Designing a minibinder against a DinB family protein

The target is a DinB family protein from an Acidobacteriota bacterium, and the sequence shown may be a single domain of it.

Target sequence: MTNEERALRTLLARIADWGEAHIKFDDAVKDFPVELRGKRPDGGPHSAWELLEHIRIAQWDIVEFTRDAKRHVSPEWPSGYWPSAPEPPSEGAWDESVAKVRDGMRALAEIANDLSFDLFARIEGGDGQTVLRELILAADHNSYHLGQLVMVRKILGA

Starting binder, 80 residues: DDDDDFISDEALEEVVSFLRRQLKEHHGFSDEQGEQFVASYHRVRANGNRATALYALLSQLASALLDPRYSLRGSRIADR

The predicted pose of the binder on its target:
């Protein structure tokens, strides 16, 4: 492996939760008021719960596809990438979702650092996607929706 | 304060050149797209710090890799 590829992998291991330019995931969800988790701001289409779950599901889909596209079955688009209701379905659902997002971020970093993954090879069983493309997708998607989650939080006064 | 960032400006230039070659080979970049990619990185680097330039590089990678007009495969998540 070249020095350039090693440097690239180091960057890729960090980008799903890049804190150098914006707030990190953990800070965005920390102490989110229980009563606000399911509230959609006026004029907005999504609650914090909806955005949190969308991040979790999409990241999980990307990780599992990258690891084993031959066996992985993606959810139905678009409904399977969103929860069925704007609020958490039970006590504890929020914390469980947060923990799974963290697991997914660790998994993305593991893939980036795992030399058995060829960043530039097409993922076997996929539709032409490379590992690099999937890592960038996860980072791009996480940053986009994390920005929306932070905005929802600020609008609601939390 | 995170200097486990770890990458000299010189190494980062090499990463940008390496990515240009890989994008052409594996993601269908034209020579013009590759030139624009490198030029955009240099423009941001000349006008900002390393963290800003790295973020711009990653944003441009996302634009290039997730744009269905320039990808062999569309993104299921990136569809609007």
């Amino acid at each position: 492996m070249t020095n350039e590829e090693r440097a690239l992998r180091t960057l890729l291991a960090r980008i799903a939760d890049w804190g150098e330019a914006h707030i990190k995931f953990d800070d965005a969800v920390k102490d989110f008021p229980v009563e606000l988790r399911g509230k959609r701001p006026d004029g907005g289409p999504h609650s914090a719960w909806e955005l949190l779950e969308h991040i979790r599901i999409a990241q999980w889909d990307i990780v599992e596809f990258t690891r084993d596209a031959k066996r992985h079955v993606s959810p139905e688009w678009p409904s399977g990438y969103w929860p069925s209701a704007p609020e958490p379905p039970s006590e504890g659902a929020w914390d469980e979702s947060v923990a799974k997002v963290r697991d997914g971020m660790r998994a993305l970093a593991e893939i980036a650092n795992d030399l058995s993954f060829d960043l530039f090879a097409r993922i076997e069983g996929g539709d032409g996607q490379t590992v690099l493309r999937e890592l960038i997708l996860a980072a791009d998607h996480n940053s986009y929706h994390l920005g929306q989650l932070v905005m929802v939080r600020k609008i609601l006064g939390a | 304060d995170d200097d486990d960032d770890f990458i000299s400006d010189e190494a980062l230039e090499e990463v940008v050149s390496f990515l240009r070659r890989q994008l052409k080979e594996h993601h269908g970049f034209s020579d013009e797209q590759g030139e624009q990619f490198v030029a955009s990185y240099h423009r941001v680097r000349a006008n900002g710090n390393r963290a800003t330039a790295l973020y711009a590089l990653l944003s441009q990678l996302a634009s290039a890799l997730l744009d269905p007009r320039y990808s062999l495969r569309g993104s299921r998540i990136a569809d609007r």

The site is largely helical and mixes nonpolar and charged side chains. The binder's first helix lies against target Glu4, Leu8 and Phe120, its third helix against target Trp18, Ile136 and their neighbors, and its tail loop near target Tyr81 and Leu137. All structures and binding effects here come from computation, not measurement. Each mutant is built on and compared with the baseline, the best design so far.

1. Against the baseline, L19I + Y55L + L66I likely loses on binding, by a wide margin. In the baseline, binder Leu19 touches target Leu8, Tyr55 lies against target Trp18 and Ala21, and Leu66 meets target Arg133, Leu137 and Asp140. The mutant has no reliable placement, so its contacts are unknown. Isoleucine branches close to the backbone and leucine lacks tyrosine's flat ring, so any of these changes could spoil the fit.

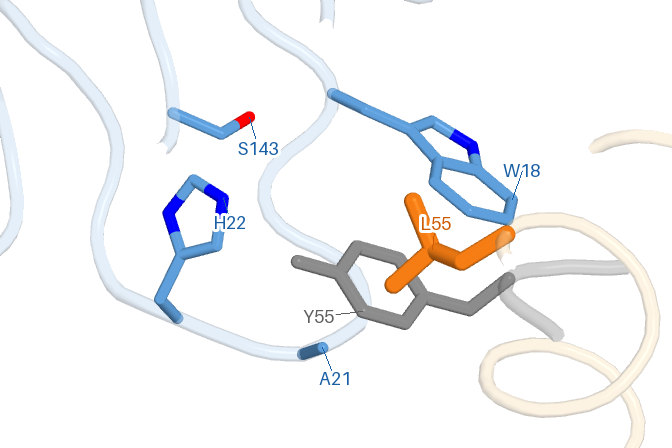
Y55L near target Trp18, Ala21 and His22, with the old side chain gray, the new one orange and target residues blue. These views use one predicted model apiece and draw its polar contacts as dashes; the discussion ignores those that don't recur across predictions.

2. Think of H26Y + R76M + D79W as a large downgrade to predicted binding. Binder His26 rests on target Phe120 and hydrogen-bonds to its backbone, while tail residues Arg76 and Asp79 only graze target Trp77. The mutant's position is too uncertain to interpret. Disturbing the histidine's bond is one possible cause, and swapping the tail's charged residues for greasy ones is another.

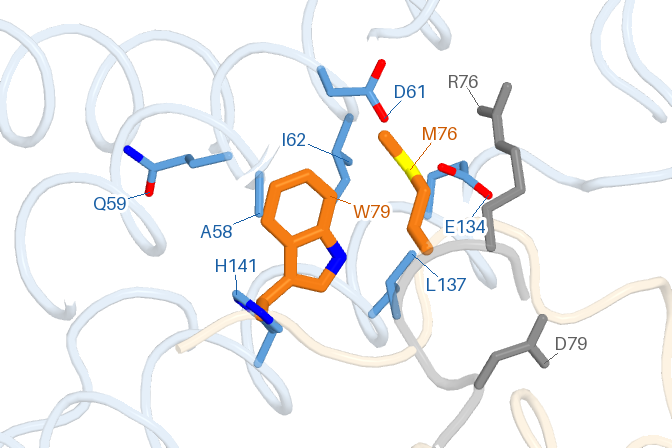
R76M and D79W near target Asp61, Ile62 and Leu137, with the mutant laid onto the earlier design's pose.

3. For L65M + R73K + I77L, the predicted direction of binding is downward. Binder Leu65 sits against target Leu132, Arg133 and Ile136, Arg73 skims the target near Asp127, and Ile77 nestles among target Ala58, Tyr81, Leu137 and His141. The changes are chemically conservative, yet no dependable pose emerges, leaving the cause unresolved.

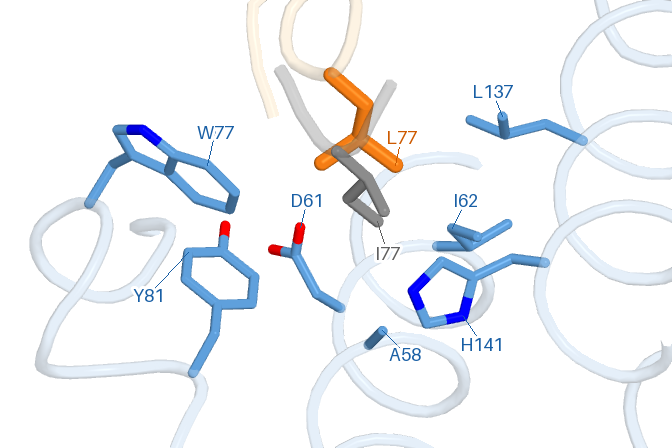
I77L among target Ala58, Tyr81, Leu137 and His141.

4. Predicted binding after H27Y + L54R + L72V is far better than that of the baseline. Binder Tyr27 keeps the histidine's packing and hydrogen bond with target Thr130. Where Leu54 hardly reached target Leu11, Arg54 lies against Leu11 and Trp18 and forms a salt bridge with target Glu20. Position 72 has no lasting contact either way. Arginine's nonpolar stem and charged tip offer the likeliest explanation, though no mutant isolates it. All three changes carry forward.

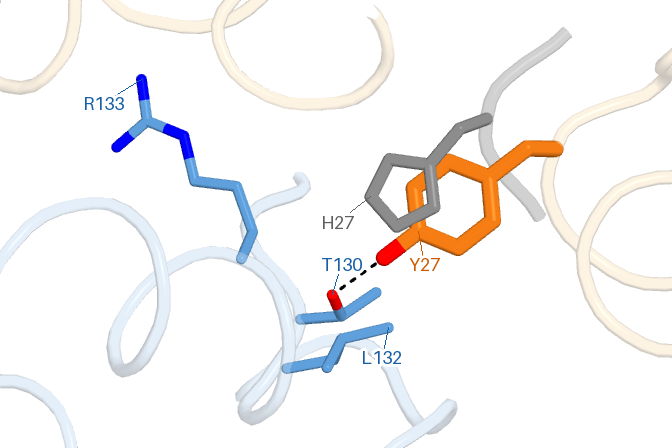
H27Y beside target Thr130, Leu132 and Arg133.

5. With Q22L + L58V + I77M, modelled binding suffers badly. Binder Leu22 still touches target Phe120, and Val58 keeps the leucine's contacts with target Ile15 and Trp18 while adding Leu11. Met77, however, gives up the isoleucine's packing on target Tyr81, Leu137 and His141 and merely brushes Gln129, Arg133 and Leu137. A loosened tail is a plausible cause.

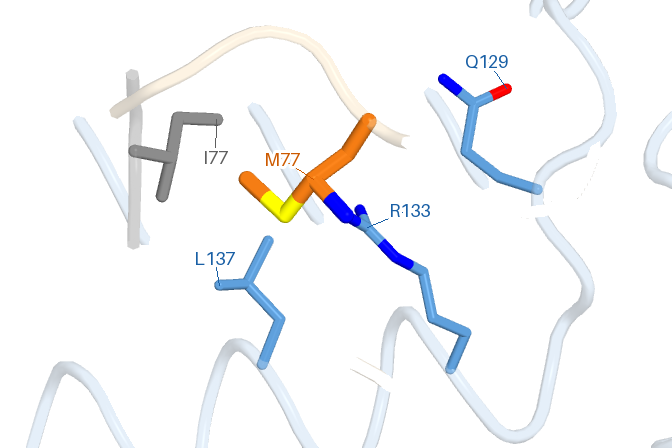
I77M near target Gln129, Arg133 and Leu137, with the old binder laid onto the new pose.

6. Against the baseline, F18L + Y55R + R80Q likely ties on binding. Binder Leu18 keeps the phenylalanine's contacts with target Glu4, Glu5 and Phe120 but misses Leu8. Arg55 covers target Ala21 and His22 as the tyrosine does, and Gln80 lets go of target Tyr144. Neither aromatic ring appears essential. The baseline stands.

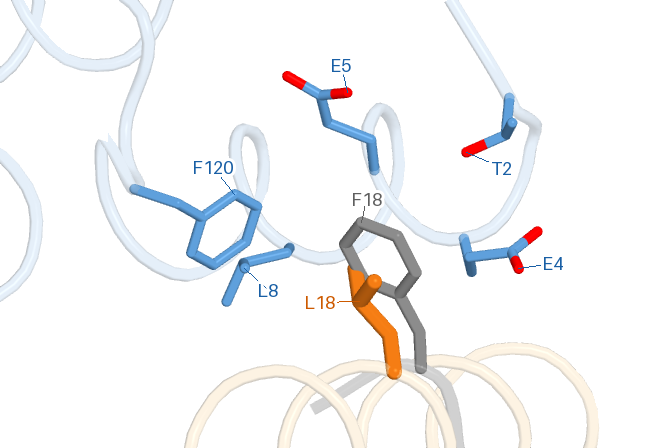
F18L among target Glu4, Glu5, Leu8 and Phe120.

7. Think of I77F + R80Q as roughly neutral for predicted binding. Binder Phe77 retains the isoleucine's partners and also reaches target Ala58, Ile62 and Trp77. Gln80 trades the arginine's contact with target Tyr144 for hydrogen bonds to target His54, His141 and His145. The richer contacts do not explain the tie, and neither change is kept.

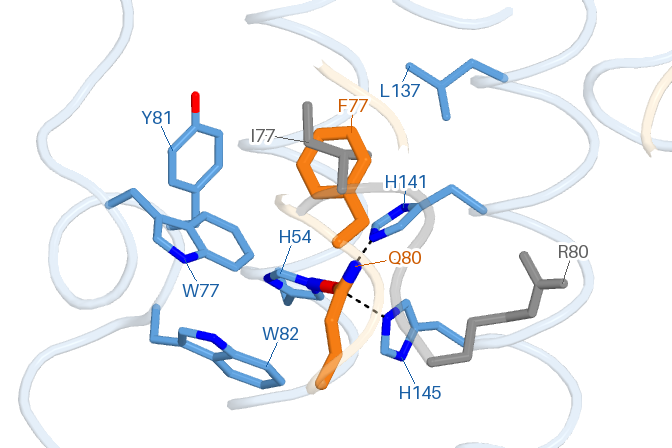
I77F and R80Q near target His54, Trp77, Tyr81, His141 and His145.

8. For F18I + A51R, predicted binding moves in no clear direction. Binder Ile18 preserves the phenylalanine's contacts, including target Leu8. Ala51 simply touches target Glu20, whereas Arg51 also hydrogen-bonds to its backbone. Elsewhere, binder Ser17 gains a hydrogen bond to target Glu4, but His26 and Tyr27 lose packing on target Phe120 and Thr130. Gains and losses may cancel, and the baseline stays.

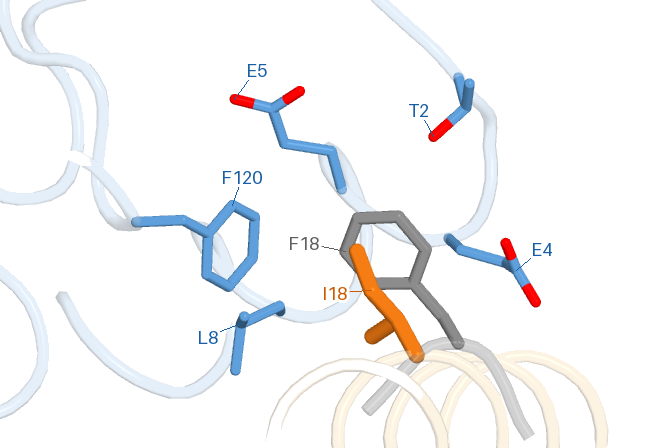
F18I beside target Glu4, Glu5, Leu8 and Phe120.

9. Expected binding after F18I + Y55A + R73E is far worse than that of the baseline. Binder Ile18 misses target Leu8 this time. Ala55 is too short to cover target Ala21 and His22 as the tyrosine does. Glu73 loses the arginine's salt bridge with target Asp61 and its packing on Phe65, and brings a negative charge toward target Asp127. Since F18I was tolerated in mutant 8, suspicion falls on the other two changes.

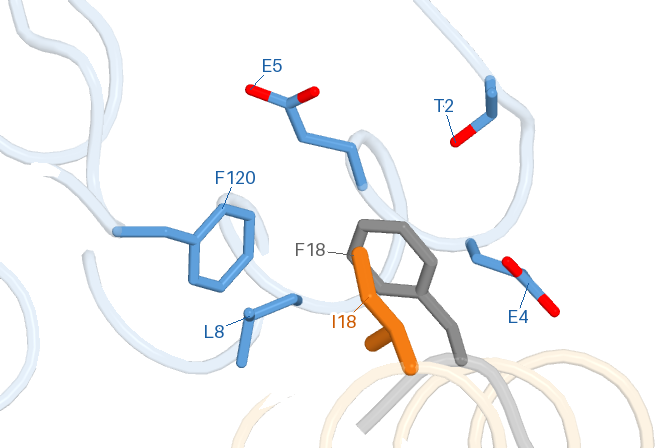
F18I with target Thr2, Glu4, Glu5, Leu8 and Phe120.

10. With A11E + L65Y + R73L, predicted binding suffers heavily. Binder position 11 only skims target Ala7, before and after. Tyr65 keeps target Leu132 and Arg133 but loses the leucine's contact with Ile136, perhaps because its ring fits poorly. Leu73 touches target Gly128 and cannot replace the salt bridge with Asp61. Either loss could matter.

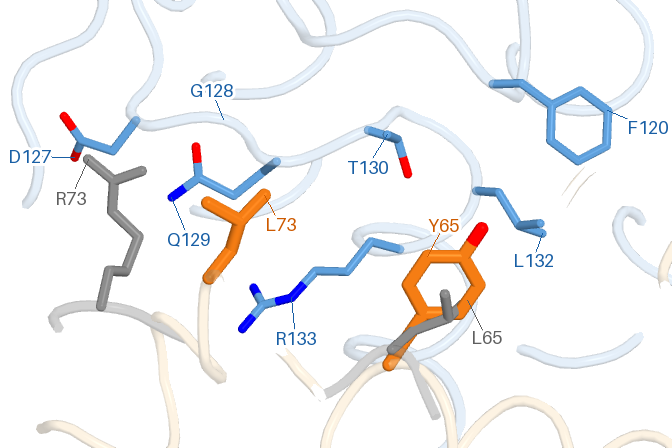
L65Y and R73L near target Gly128, Leu132 and Arg133, with the old binder laid onto the new pose.

11. Against the baseline, A51M + I77W + R80H likely ties on binding. Binder Met51 has less contact with target Glu20 than the alanine does. The tryptophan at binder position 77 adds target Ala58 and Trp77 to the isoleucine's partners, while His80 leaves target Tyr144 to touch target Trp77 and hydrogen-bond to His145. The hollow around position 77 seems to accept a large ring, but nothing is carried forward.

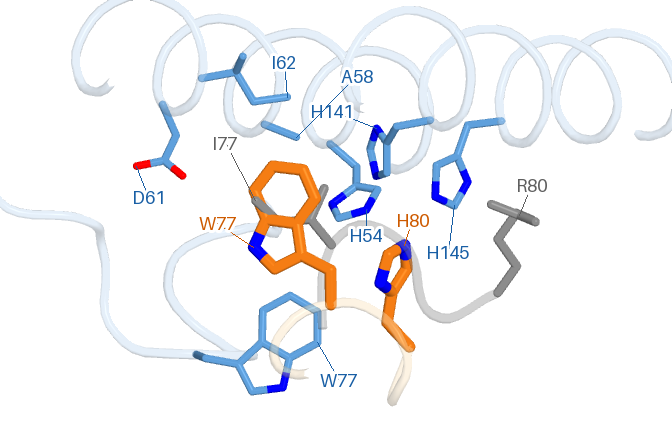
I77W and R80H near target Ala58, Trp77, His141 and His145.

12. Think of F18I + Q22A + I77F as an upgrade to predicted binding. Binder Ile18 keeps the phenylalanine's contacts, and Ala22, though smaller than glutamine, still touches target Phe120. Phe77 gains target Ile62 and Trp77, keeps Tyr81 and Leu137, and drops His141. Binder Ser17 also hydrogen-bonds to target Glu4, and Arg73 pairs with target Asp127. F18I and I77F each appeared in a tie, so the benefit may come from Q22A or from the combination. This mutant becomes the baseline.

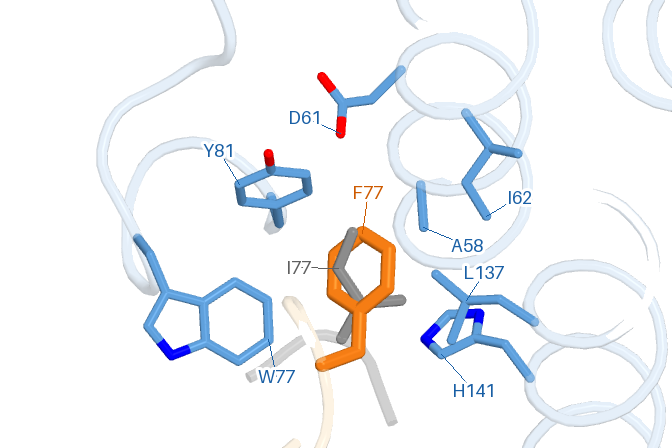
I77F among target Ile62, Trp77, Tyr81 and Leu137.

13. For L19K + R21K + L66I, the predicted direction of binding is steeply downward. In the baseline, binder Leu19 touches target Leu8, Arg21 forms a salt bridge with target Glu4, and Leu66 lies across target Arg133, Ile136, Leu137 and Asp140. The mutant cannot be placed with confidence. Lysine would put a charge against nonpolar Leu8, but L66I also featured in mutant 1, so the blame cannot be assigned.

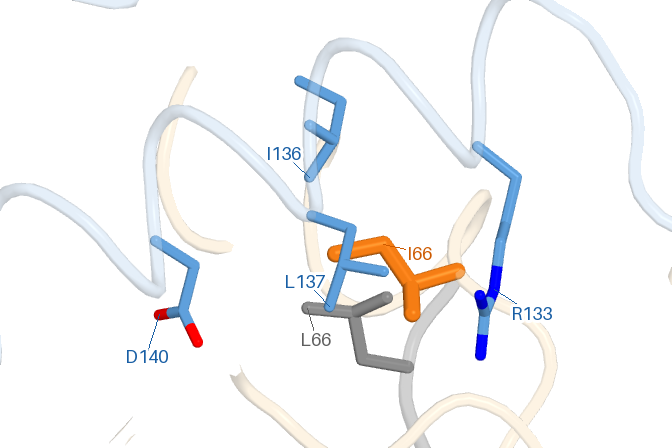
L66I near target Arg133, Ile136, Leu137 and Asp140, with the mutant laid onto the earlier design's pose.

14. Modelled binding after A11W + E14D + F77H is worse than that of the baseline. Binder Trp11 improves on the alanine's glancing contact, lying against target Ala7 and Thr10. Asp14 still touches target Glu4, but with their negative charges close together. His77 loses the phenylalanine's packing on target Ile62 and Trp77 and only grazes Tyr81 and Leu137. Repulsion and a smaller, more polar ring may both contribute.

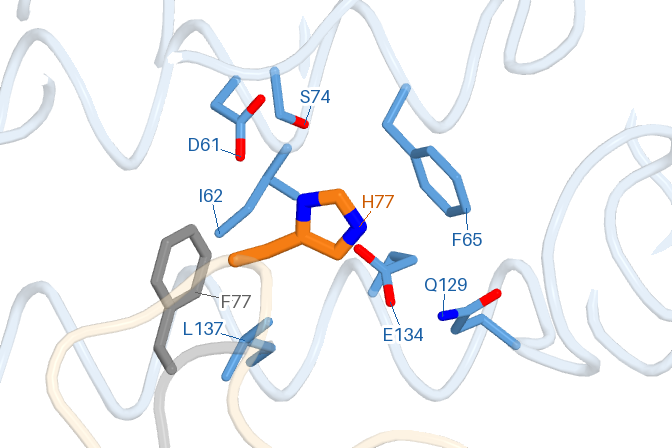
F77H near target Asp61, Ile62 and Leu137, with the old binder laid onto the new pose.

15. With D5S + Y27L + R80Y, predicted binding suffers greatly. Binder position 5 stays clear of the target. Leu27 has no polar group to replace the tyrosine's hydrogen bond, and loses target Thr130 altogether. In this baseline, binder Arg80 touches target Trp77 and His141 and pairs with Asp140, whereas Tyr80 just brushes target Tyr144 and His145. The lost polar contacts probably matter, although earlier ties show that position 80 can do without arginine.

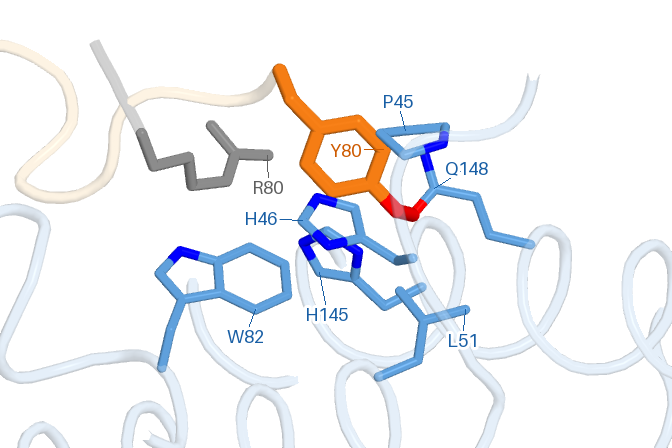
R80Y near target Trp82, His145 and Gln148, with the old binder laid onto the new pose.

16. Against the baseline, A11Q + A51R likely wins on binding. Binder Gln11 rests on target Ala7, which the alanine scarcely reaches. Arg51 turns a faint contact with target Glu20 into packing and a salt bridge, and hydrogen-bonds to the backbone of target Gly19 and Glu20. Binder Arg73 loses its pairing with target Asp127. A51R gave no salt bridge in the tied mutant 8, so its value may depend on context, and Gln11 may share the credit. Both changes are kept.

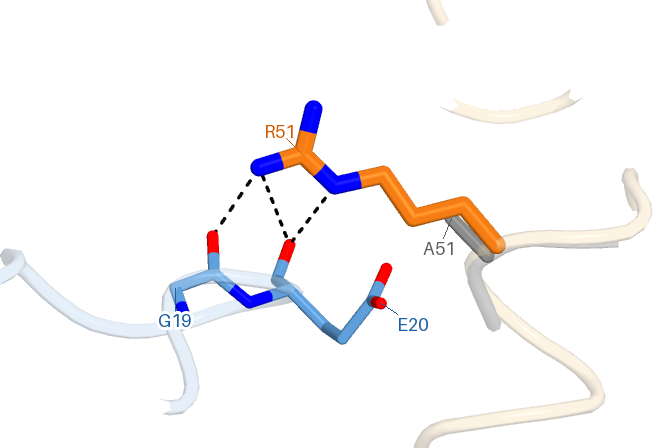
A51R beside target Gly19 and Glu20.

Mutant 16 is the best design overall, with a confidently modelled interface and far better predicted binding than the start. It carries A11Q + F18I + Q22A + H27Y + A51R + L54R + L72V + I77F.

Final binder: DDDDDFISDEQLEEVVSILRRALKEHYGFSDEQGEQFVASYHRVRANGNRRTARYALLSQLASALLDPRYSVRGSRFADR

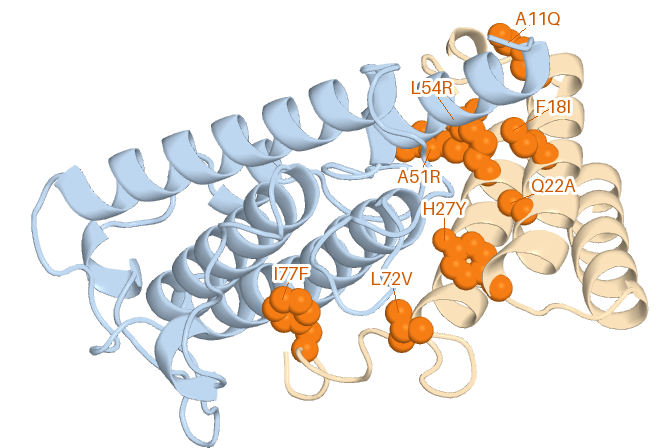
The final complex, with the target pale blue, the binder pale orange and side chains that differ from the start as orange spheres.

What this target wants must be inferred from grouped changes. Along the binder's first helix, the predictions favor nonpolar residues at 15, 18 and 19 against target Leu8, alanine at 22 beside target Phe120, and hydrogen-bonding rings at 26 and 27 for the backbone of target Phe120 and for Thr130. On the third helix, they favor arginines at 51 and 54 facing target Glu20, a long side chain at 55 over target Ala21 and His22, and leucines at 58, 61, 65 and 66 across the surface from target Ile15 and Trp18 to Ile136 and Leu137. In the tail, they favor phenylalanine at 77 among target Ile62, Trp77, Tyr81 and Leu137, with arginine, glutamine or histidine at 80.

The predictions argue against trimming binder position 55 to alanine, removing the hydrogen bond at 27, or putting methionine or histidine at 77. They also suggest avoiding negative charge close to target Glu4 or Asp127, and keeping binder Arg73 even though its partners shift. Even conservative swaps of the interface leucines deserve caution, since every mutant that replaces Leu19, Leu58, Leu65 or Leu66 is predicted to bind worse.